Substitutions in a nanobody against a Moumouvirus ankyrin repeat-containing protein

The target is an ankyrin repeat-containing protein from Moumouvirus, or possibly one domain of it: MINEYEFKKYLVDAIRIDNINSAIELIKKHKYYNVALDTSIKENYIMLVKYLIINKYCSIDDAIIISLENLQMEIFSYLKKFVTDLKPLLNVVILNNNADSIIQIMEKIQDPYNFFY

The starting nanobody, numbered sequentially rather than by an antibody scheme, is: QVQLQESGGGLVQAGGSLRLSCAASGRTSSIYLVGWFRQAPGKEREFVAAILWDGGNTYDADSVKGRFAISRDNAKNTVYLQMNSLKPEDTAVYYCAALGVPLTGGEQIVSVYWGQGTQVTVSS

Every structure and every verdict on binding here comes from computation, not from experiment.

What happens when the nanobody's CDR1 takes isoleucine 31 to glutamine and leucine 33 to arginine, while CDR3 takes glutamine 108 to serine and valine 110 to histidine?

Prediction: Binding is much weaker in the model, with no reliable pose. In the starting design, our baseline, Ile31 only grazes target Lys87, but Leu33 rests on target Met106, Val110 rests on target Phe76, and Gln108 hydrogen-bonds to the backbone of target Leu86. Polar replacements plausibly suit those greasy surfaces poorly, though no single substitution can be blamed.

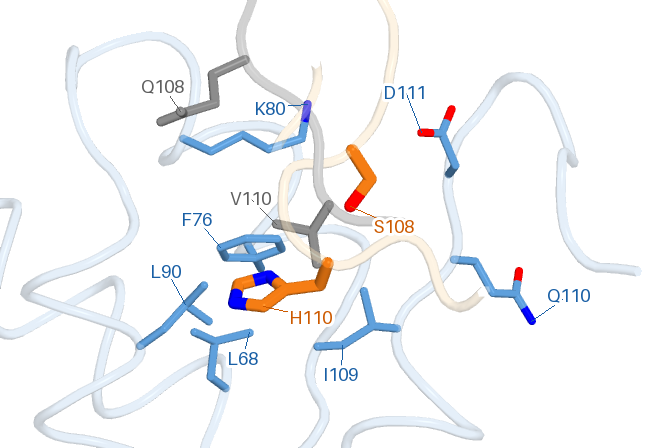
Valine 110 to histidine and glutamine 108 to serine are laid onto the baseline pose, old side chains gray and new ones orange, with target residues including Phe76, Lys80 and Leu90 in blue. Each close-up shows one of several predicted models, with close polar atoms joined by dashes; the text goes by what most predictions agree on, which may be fewer bonds.

How does leucine 52 to glycine, in CDR2, fare on its own?

Prediction: The mutant scores far below the baseline and cannot be placed confidently. Leu52 has no consistent contact with the target, so contacts do not explain this. Glycine may loosen the loop by removing bulk and adding flexibility.

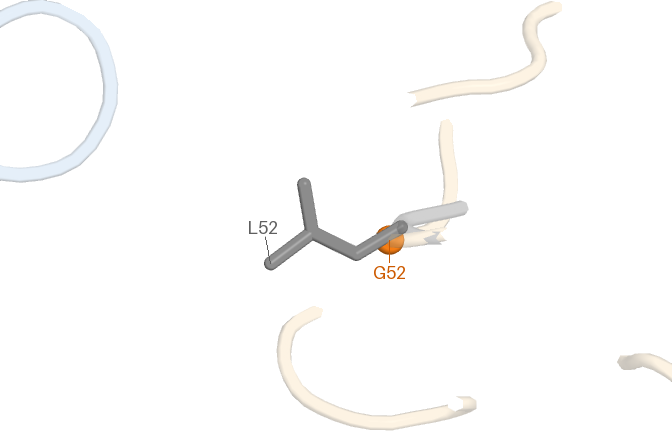
Leucine 52 to glycine is shown, with no target residue near enough to draw.

What about tyrosine 59 to phenylalanine in CDR2, with leucine 99 to alanine, serine 111 to lysine and tyrosine 113 to proline in CDR3?

Prediction: The calculation strongly disfavors the set and finds no dependable pose. In the baseline, Tyr59 lies against target Ile94 and Ala99, and Leu99 against target Met106; the other two make no lasting contact. Alanine offers less hydrophobic surface and proline could distort the loop's base, but these effects cannot be separated.

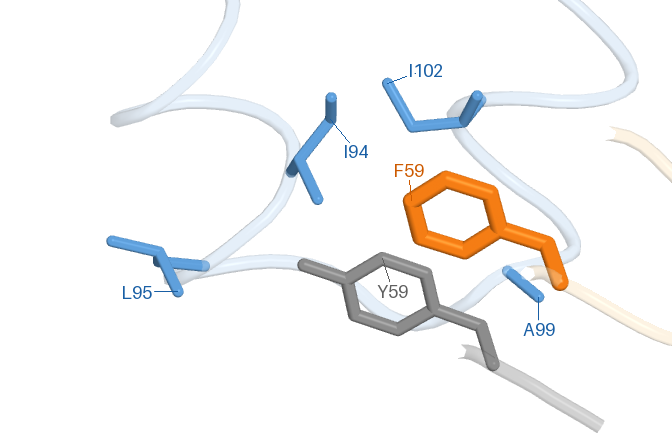
Tyrosine 59 to phenylalanine appears beside target Ile94, Leu95, Ala99 and Ile102.

What does isoleucine 31 to tyrosine do in CDR1?

Prediction: Predicted binding is greatly reduced. Either side chain merely brushes target Lys87. Elsewhere, the nanobody's Gln108 gains a hydrogen bond to the backbone of target Val83, while its Leu33 leaves target Met106. The ring may disturb CDR1 without adding a useful contact of its own.

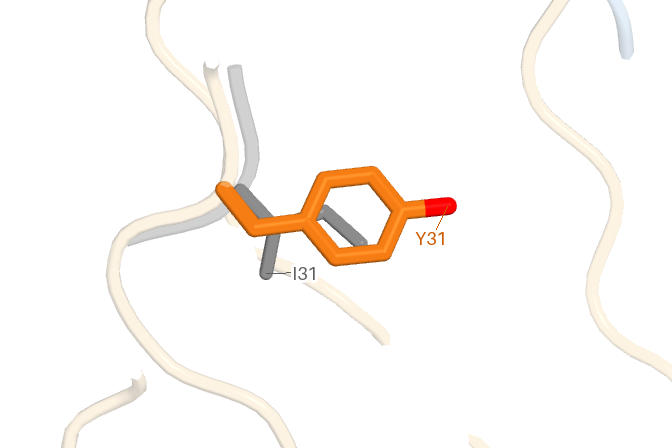
Isoleucine 31 to tyrosine is shown, with no target residue within drawing range.

Suppose CDR1 takes serine 30 to aspartate, and CDR3 takes glycine 100 to threonine, leucine 103 to threonine and threonine 104 to valine. What follows?

Prediction: Predicted binding is improved, and this mutant becomes the baseline. None of the old residues holds a steady contact, and of the new ones only Thr103 reaches the target, lightly touching its Thr84. The gains lie elsewhere: the nanobody's Tyr59 now meets target Asn98, and its Gln108 backbone hydrogen-bonds to target Lys80. The substitutions may work by adjusting loop shape, and the credit belongs to the group.

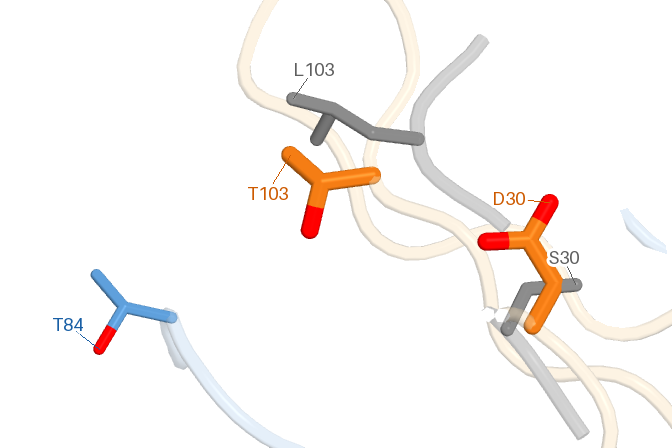
Leucine 103 to threonine and serine 30 to aspartate are drawn with target Thr84.

What comes of leucine 52 to glycine, glycine 55 to serine and asparagine 57 to lysine in CDR2, plus valine 104 to threonine in CDR3?

Prediction: By the model, this mutant is far less likely to bind. Gly52 loses leucine's faint contact with target Ile94, Lys57 just reaches target Leu95, and positions 55 and 104 stay clear of the target. The nanobody's Gln108 also stops packing against target Asp85. Such small changes hardly explain the drop, but glycine 52 has already been costly alone.

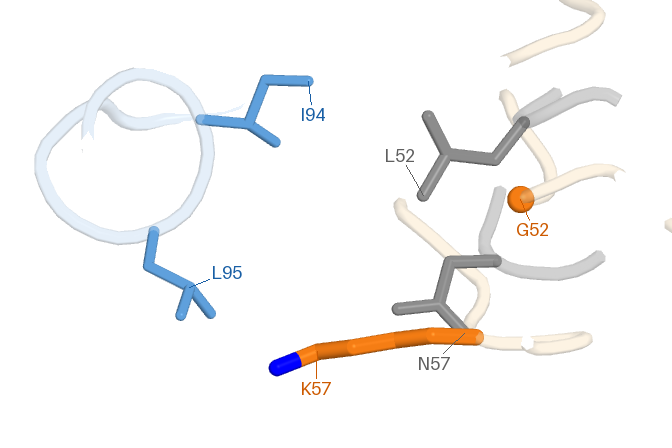
Leucine 52 to glycine and asparagine 57 to lysine appear near target Ile94 and Leu95.

How does the design respond to proline 102 to alanine in CDR3?

Prediction: The calculation favors it, so it is carried forward into a new baseline. Neither residue steadily touches the target. However, the nanobody's Val110 gains a backbone-to-backbone hydrogen bond with target Tyr117, and its framework Trp114 settles against target Gln110. Removing proline's rigid ring may let CDR3 fit the target's C-terminal end more closely.

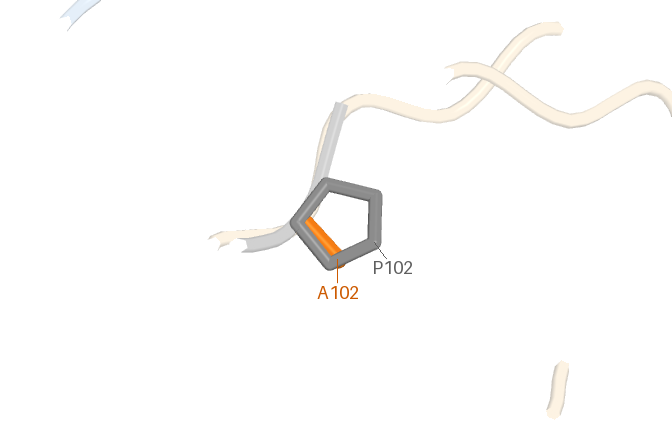
Proline 102 to alanine is shown, with no target residue close enough to include.

What is the effect of tyrosine 32 to isoleucine in CDR1?

Prediction: Predicted binding is weaker. Tyr32 lies against target Leu90 and Ile94 and hydrogen-bonds to target Asn91 and to the backbone of Leu90 and Asn91. Isoleucine, shorter and without a hydroxyl, rests only on target Lys87. The pose shifts, and framework Phe37 loses target Met106 and Glu107, suggesting that the tyrosine helps position the whole nanobody.

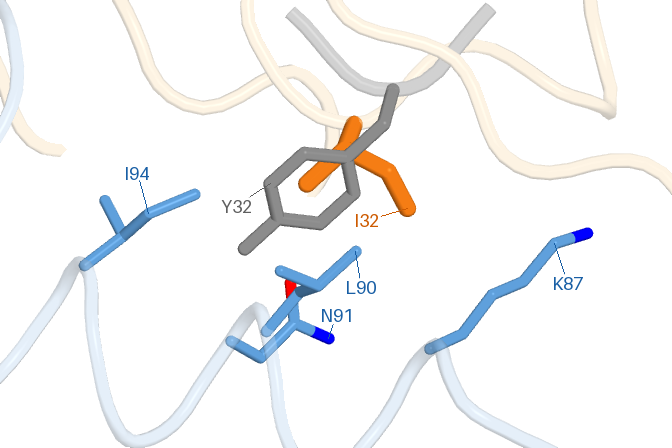
Tyrosine 32 to isoleucine is drawn with target Lys87, Leu90, Asn91 and Ile94.

What if CDR3 takes glutamine 108 to leucine, isoleucine 109 to glutamine, valine 110 to tyrosine and valine 112 to isoleucine?

Prediction: Modelled binding is sharply reduced, and no trustworthy pose emerges. In the baseline, Gln108 hydrogen-bonds to the backbone of target Thr84 and Leu86, which a leucine side chain cannot do. Ile109 covers target Phe116, Val110 covers target Phe76, and Val112 meets target Met106 and Ile109. Changing size and polarity along this stretch probably upsets several fits together.

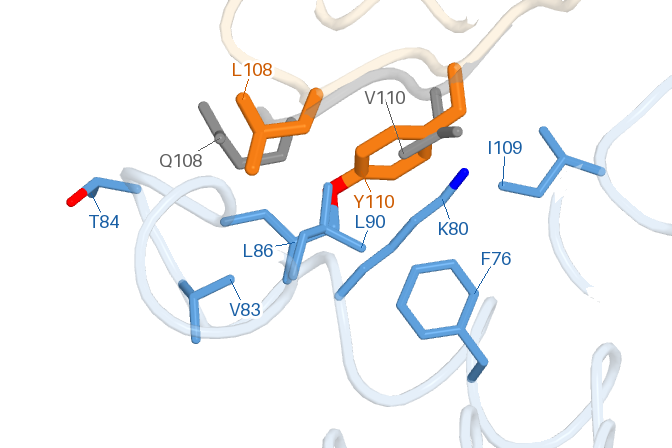
Glutamine 108 to leucine and valine 110 to tyrosine appear with target Phe76, Lys80, Thr84 and Leu86.

Where do we land with tyrosine 32 to leucine in CDR1, leucine 52 to glutamine in CDR2, and alanine 98 to isoleucine and isoleucine 109 to arginine in CDR3?

Prediction: Far below the baseline in computed binding. Leu32 rests on target Lys87 and Leu90 but lacks tyrosine's hydrogen bonds. Gln52 keeps leucine's contact with target Ile94 and adds hydrogen bonds to target Asn91. Ile98 loses alanine's light touch on target Met106, and Arg109 trades packing against target Phe116 for a graze of Tyr117. The pose shifts, and the new bonds apparently cannot offset the combined losses.

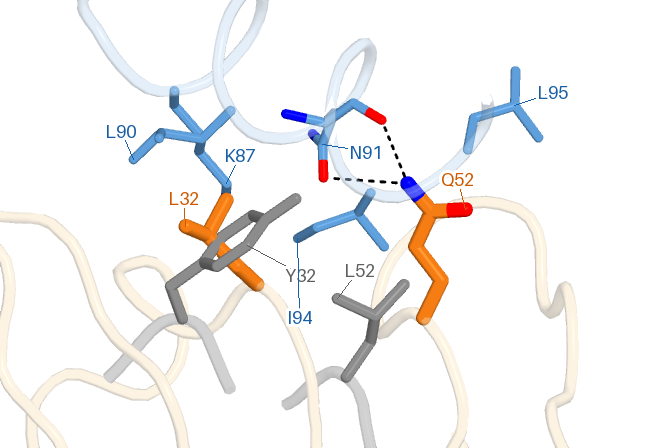
Tyrosine 32 to leucine and leucine 52 to glutamine are shown near target Lys87, Leu90, Asn91 and Ile94.

How about tyrosine 32 to phenylalanine and glycine 35 to leucine in CDR1, with glutamine 108 to asparagine and isoleucine 109 to tyrosine in CDR3?

Prediction: This combination is heavily disfavored by the calculation. Phe32 still covers target Leu90 and Ile94, but the hydrogen bonds go with the hydroxyl. Leu35 presses on target Met106, which glycine only skimmed, while the nanobody's Leu33 loses that contact in a shifted pose. The shorter Asn108 bonds to the backbone of target Val83 instead of Thr84 and Leu86, and Tyr109 leaves target Phe116. Any of these could contribute.

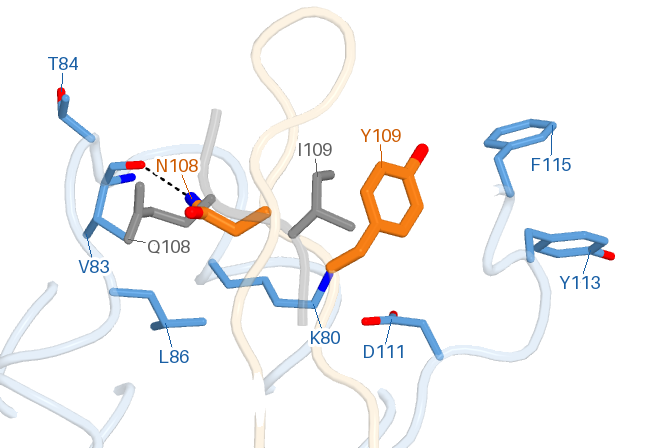
Glutamine 108 to asparagine and isoleucine 109 to tyrosine appear with target Val83, Thr84, Leu86 and Asp111.

What results from aspartate 54 to asparagine and asparagine 57 to serine in CDR2, alongside threonine 100 to valine and threonine 103 to leucine in CDR3?

Prediction: The mutant scores below the baseline. Of these positions only Thr103 touches the target, faintly, at Thr84, and leucine does not. Further along CDR3, Ile109 loses target Phe116 and Val110 loses its backbone bond to target Tyr117, hinting at an indirect effect on the loop.

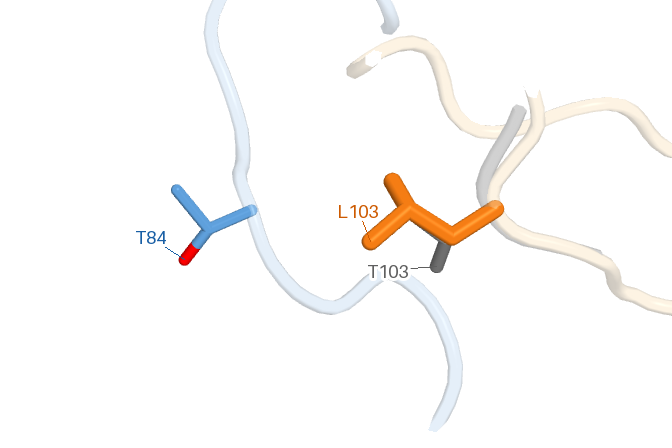
Threonine 103 to leucine is drawn beside target Thr84.

And threonine 103 to leucine by itself?

Prediction: Binding is again predicted to be weaker. The touch on target Thr84 and the contacts with target Phe116 and Tyr117 vanish as before, and framework Trp114 leaves target Gln110. This substitution alone is therefore enough to cause a loss. A small polar residue may suit this part of the loop better than a larger greasy one.

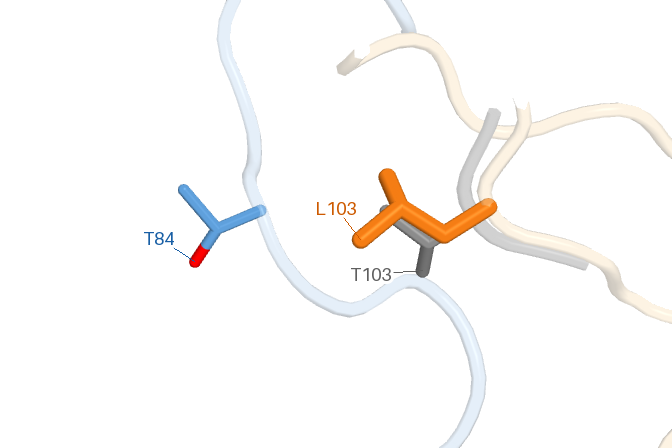
The single substitution threonine 103 to leucine appears with target Thr84.

What does the model make of leucine 33 to asparagine in CDR1?

Prediction: It finds the mutant much less likely to bind. Leu33 sits against target Met106, whereas Asn33 only skims target Ile94. The pose moves, and neighboring Tyr32 loses its packing against target Ile94 and its bond to the backbone of target Leu90. A polar amide is probably a poor partner for methionine's nonpolar side chain.

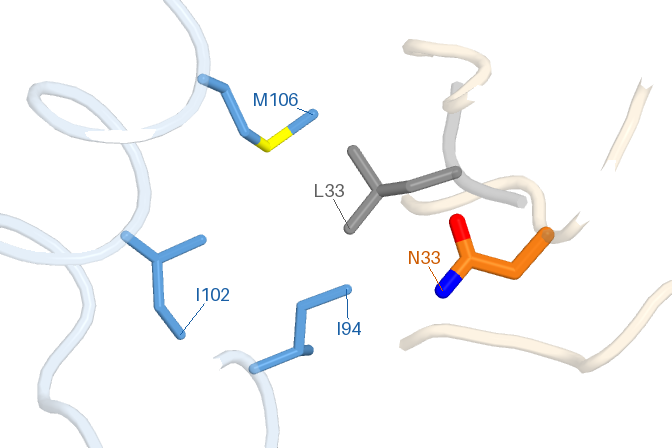
Leucine 33 to asparagine is shown with target Ile94, Ile102 and Met106.

What changes with valine 101 to alanine in CDR3?

Prediction: Predicted binding is reduced. Val101 lies against target Leu86, while alanine meets target Lys87 instead. The nanobody's contacts with target Gln110, Phe116 and Tyr117 also drop away. Valine's branched side chain may brace the loop against the target's helix.

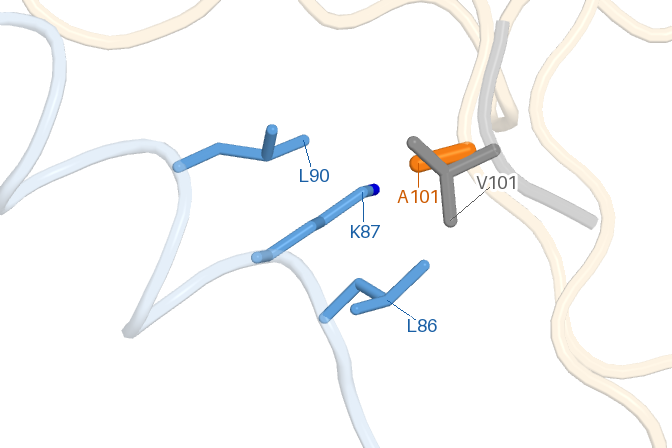
Valine 101 to alanine appears beside target Leu86, Lys87 and Leu90.

How does serine 111 to isoleucine, also in CDR3, compare?

Prediction: It is disfavored by the calculation. Serine grazes target Phe116, and isoleucine grazes target Asn114 and Phe115. The nanobody's Ile109 moves from target Phe116 to Tyr117, and its Val110 loses the backbone bond to that tyrosine. The added bulk may nudge the target's tail out of place.

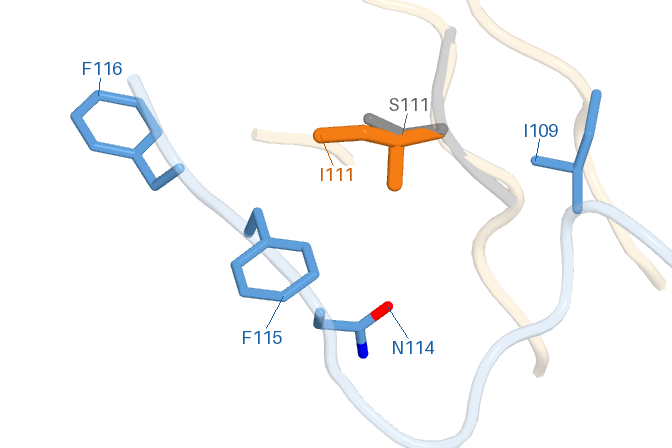
Serine 111 to isoleucine is drawn with target Asn114, Phe115 and Phe116.

What happens with asparagine 57 to serine in CDR2, plus valine 104 to threonine, glutamine 108 to leucine and isoleucine 109 to threonine in CDR3?

Prediction: The model puts this mutant below the baseline. Positions 57 and 104 remain out of contact, and Thr109 still meets target Phe116. Leu108 keeps its backbone bond to target Lys80 and its packing against target Leu86, but loses glutamine's bonds to the target backbone. Val110 also lets go of target Tyr117. The missing amide is a plausible cause, though it is not tested alone.

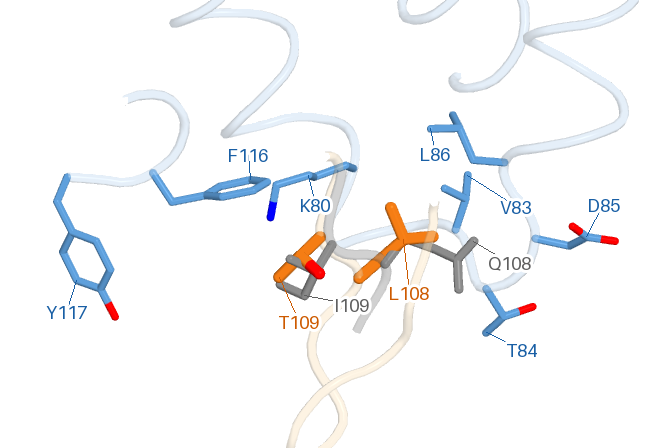
Glutamine 108 to leucine and isoleucine 109 to threonine appear with target Lys80, Thr84, Leu86 and Phe116.

What does valine 110 to tryptophan do in CDR3?

Prediction: Computed binding is far weaker. Val110 fits against target Phe76 and bonds through its backbone to target Tyr117. Tryptophan gives up both and lies against target Leu86, Lys87, Leu90 and Met106. The pose shifts, and the nanobody's Leu33 and Phe37 come off target Met106. The large ring seems to displace contacts that matter more than those it makes.

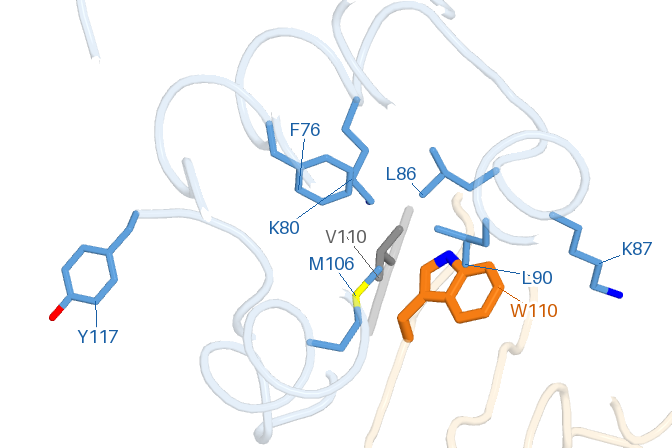
Valine 110 to tryptophan is shown among target Phe76, Leu86, Lys87, Leu90 and Met106.

The best design overall carries serine 30 to aspartate, glycine 100 to threonine, proline 102 to alanine, leucine 103 to threonine and threonine 104 to valine. Its predicted binding is far stronger than the starting design's, and its interface is modelled with confidence. Its sequence is: QVQLQESGGGLVQAGGSLRLSCAASGRTSDIYLVGWFRQAPGKEREFVAAILWDGGNTYDADSVKGRFAISRDNAKNTVYLQMNSLKPEDTAVYYCAALTVATVGGEQIVSVYWGQGTQVTVSS

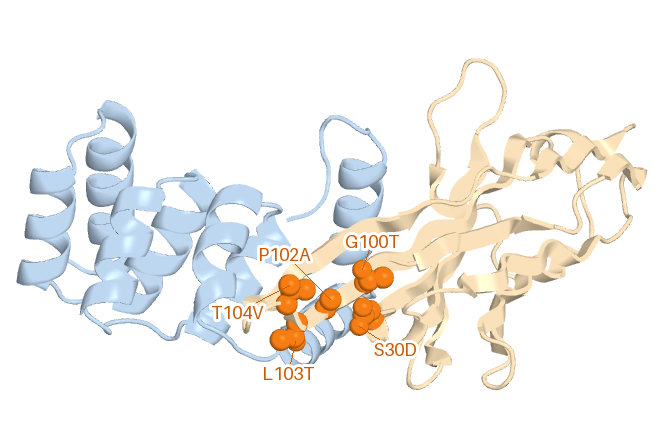
The whole final complex shows the target in pale blue, the nanobody in pale orange, and side chains that differ from the start as orange spheres.

So what does this target want from a binder? The predictions favor hydrophobic cover for its helices. The nanobody's Leu33, Leu99, Val112 and framework Phe37 gather around target Met106, while Phe47 meets target Ile103, Leu52 and Tyr59 meet target Ile94, and Val101 meets target Leu86. They also favor well-placed hydrogen bonds: a tyrosine at nanobody position 32 to engage target Leu90 and Asn91, and, on evidence from combined substitutions, a glutamine at 108 to reach the backbone of target Thr84 and Leu86.

In CDR3, the calculation prefers alanine to proline at 102, threonine to leucine at 103, and compact residues at 110 and 111. That arrangement goes with Val110 meeting target Phe76 and Tyr117, and the nanobody's Ile109 meeting target Phe116. The predictions argue against a polar residue at nanobody position 33, glycine at 52, alanine at 101, and large rings at 31 or 110. Positions that scarcely touch the target also deserve care, since every substitution carried forward lies at one of them.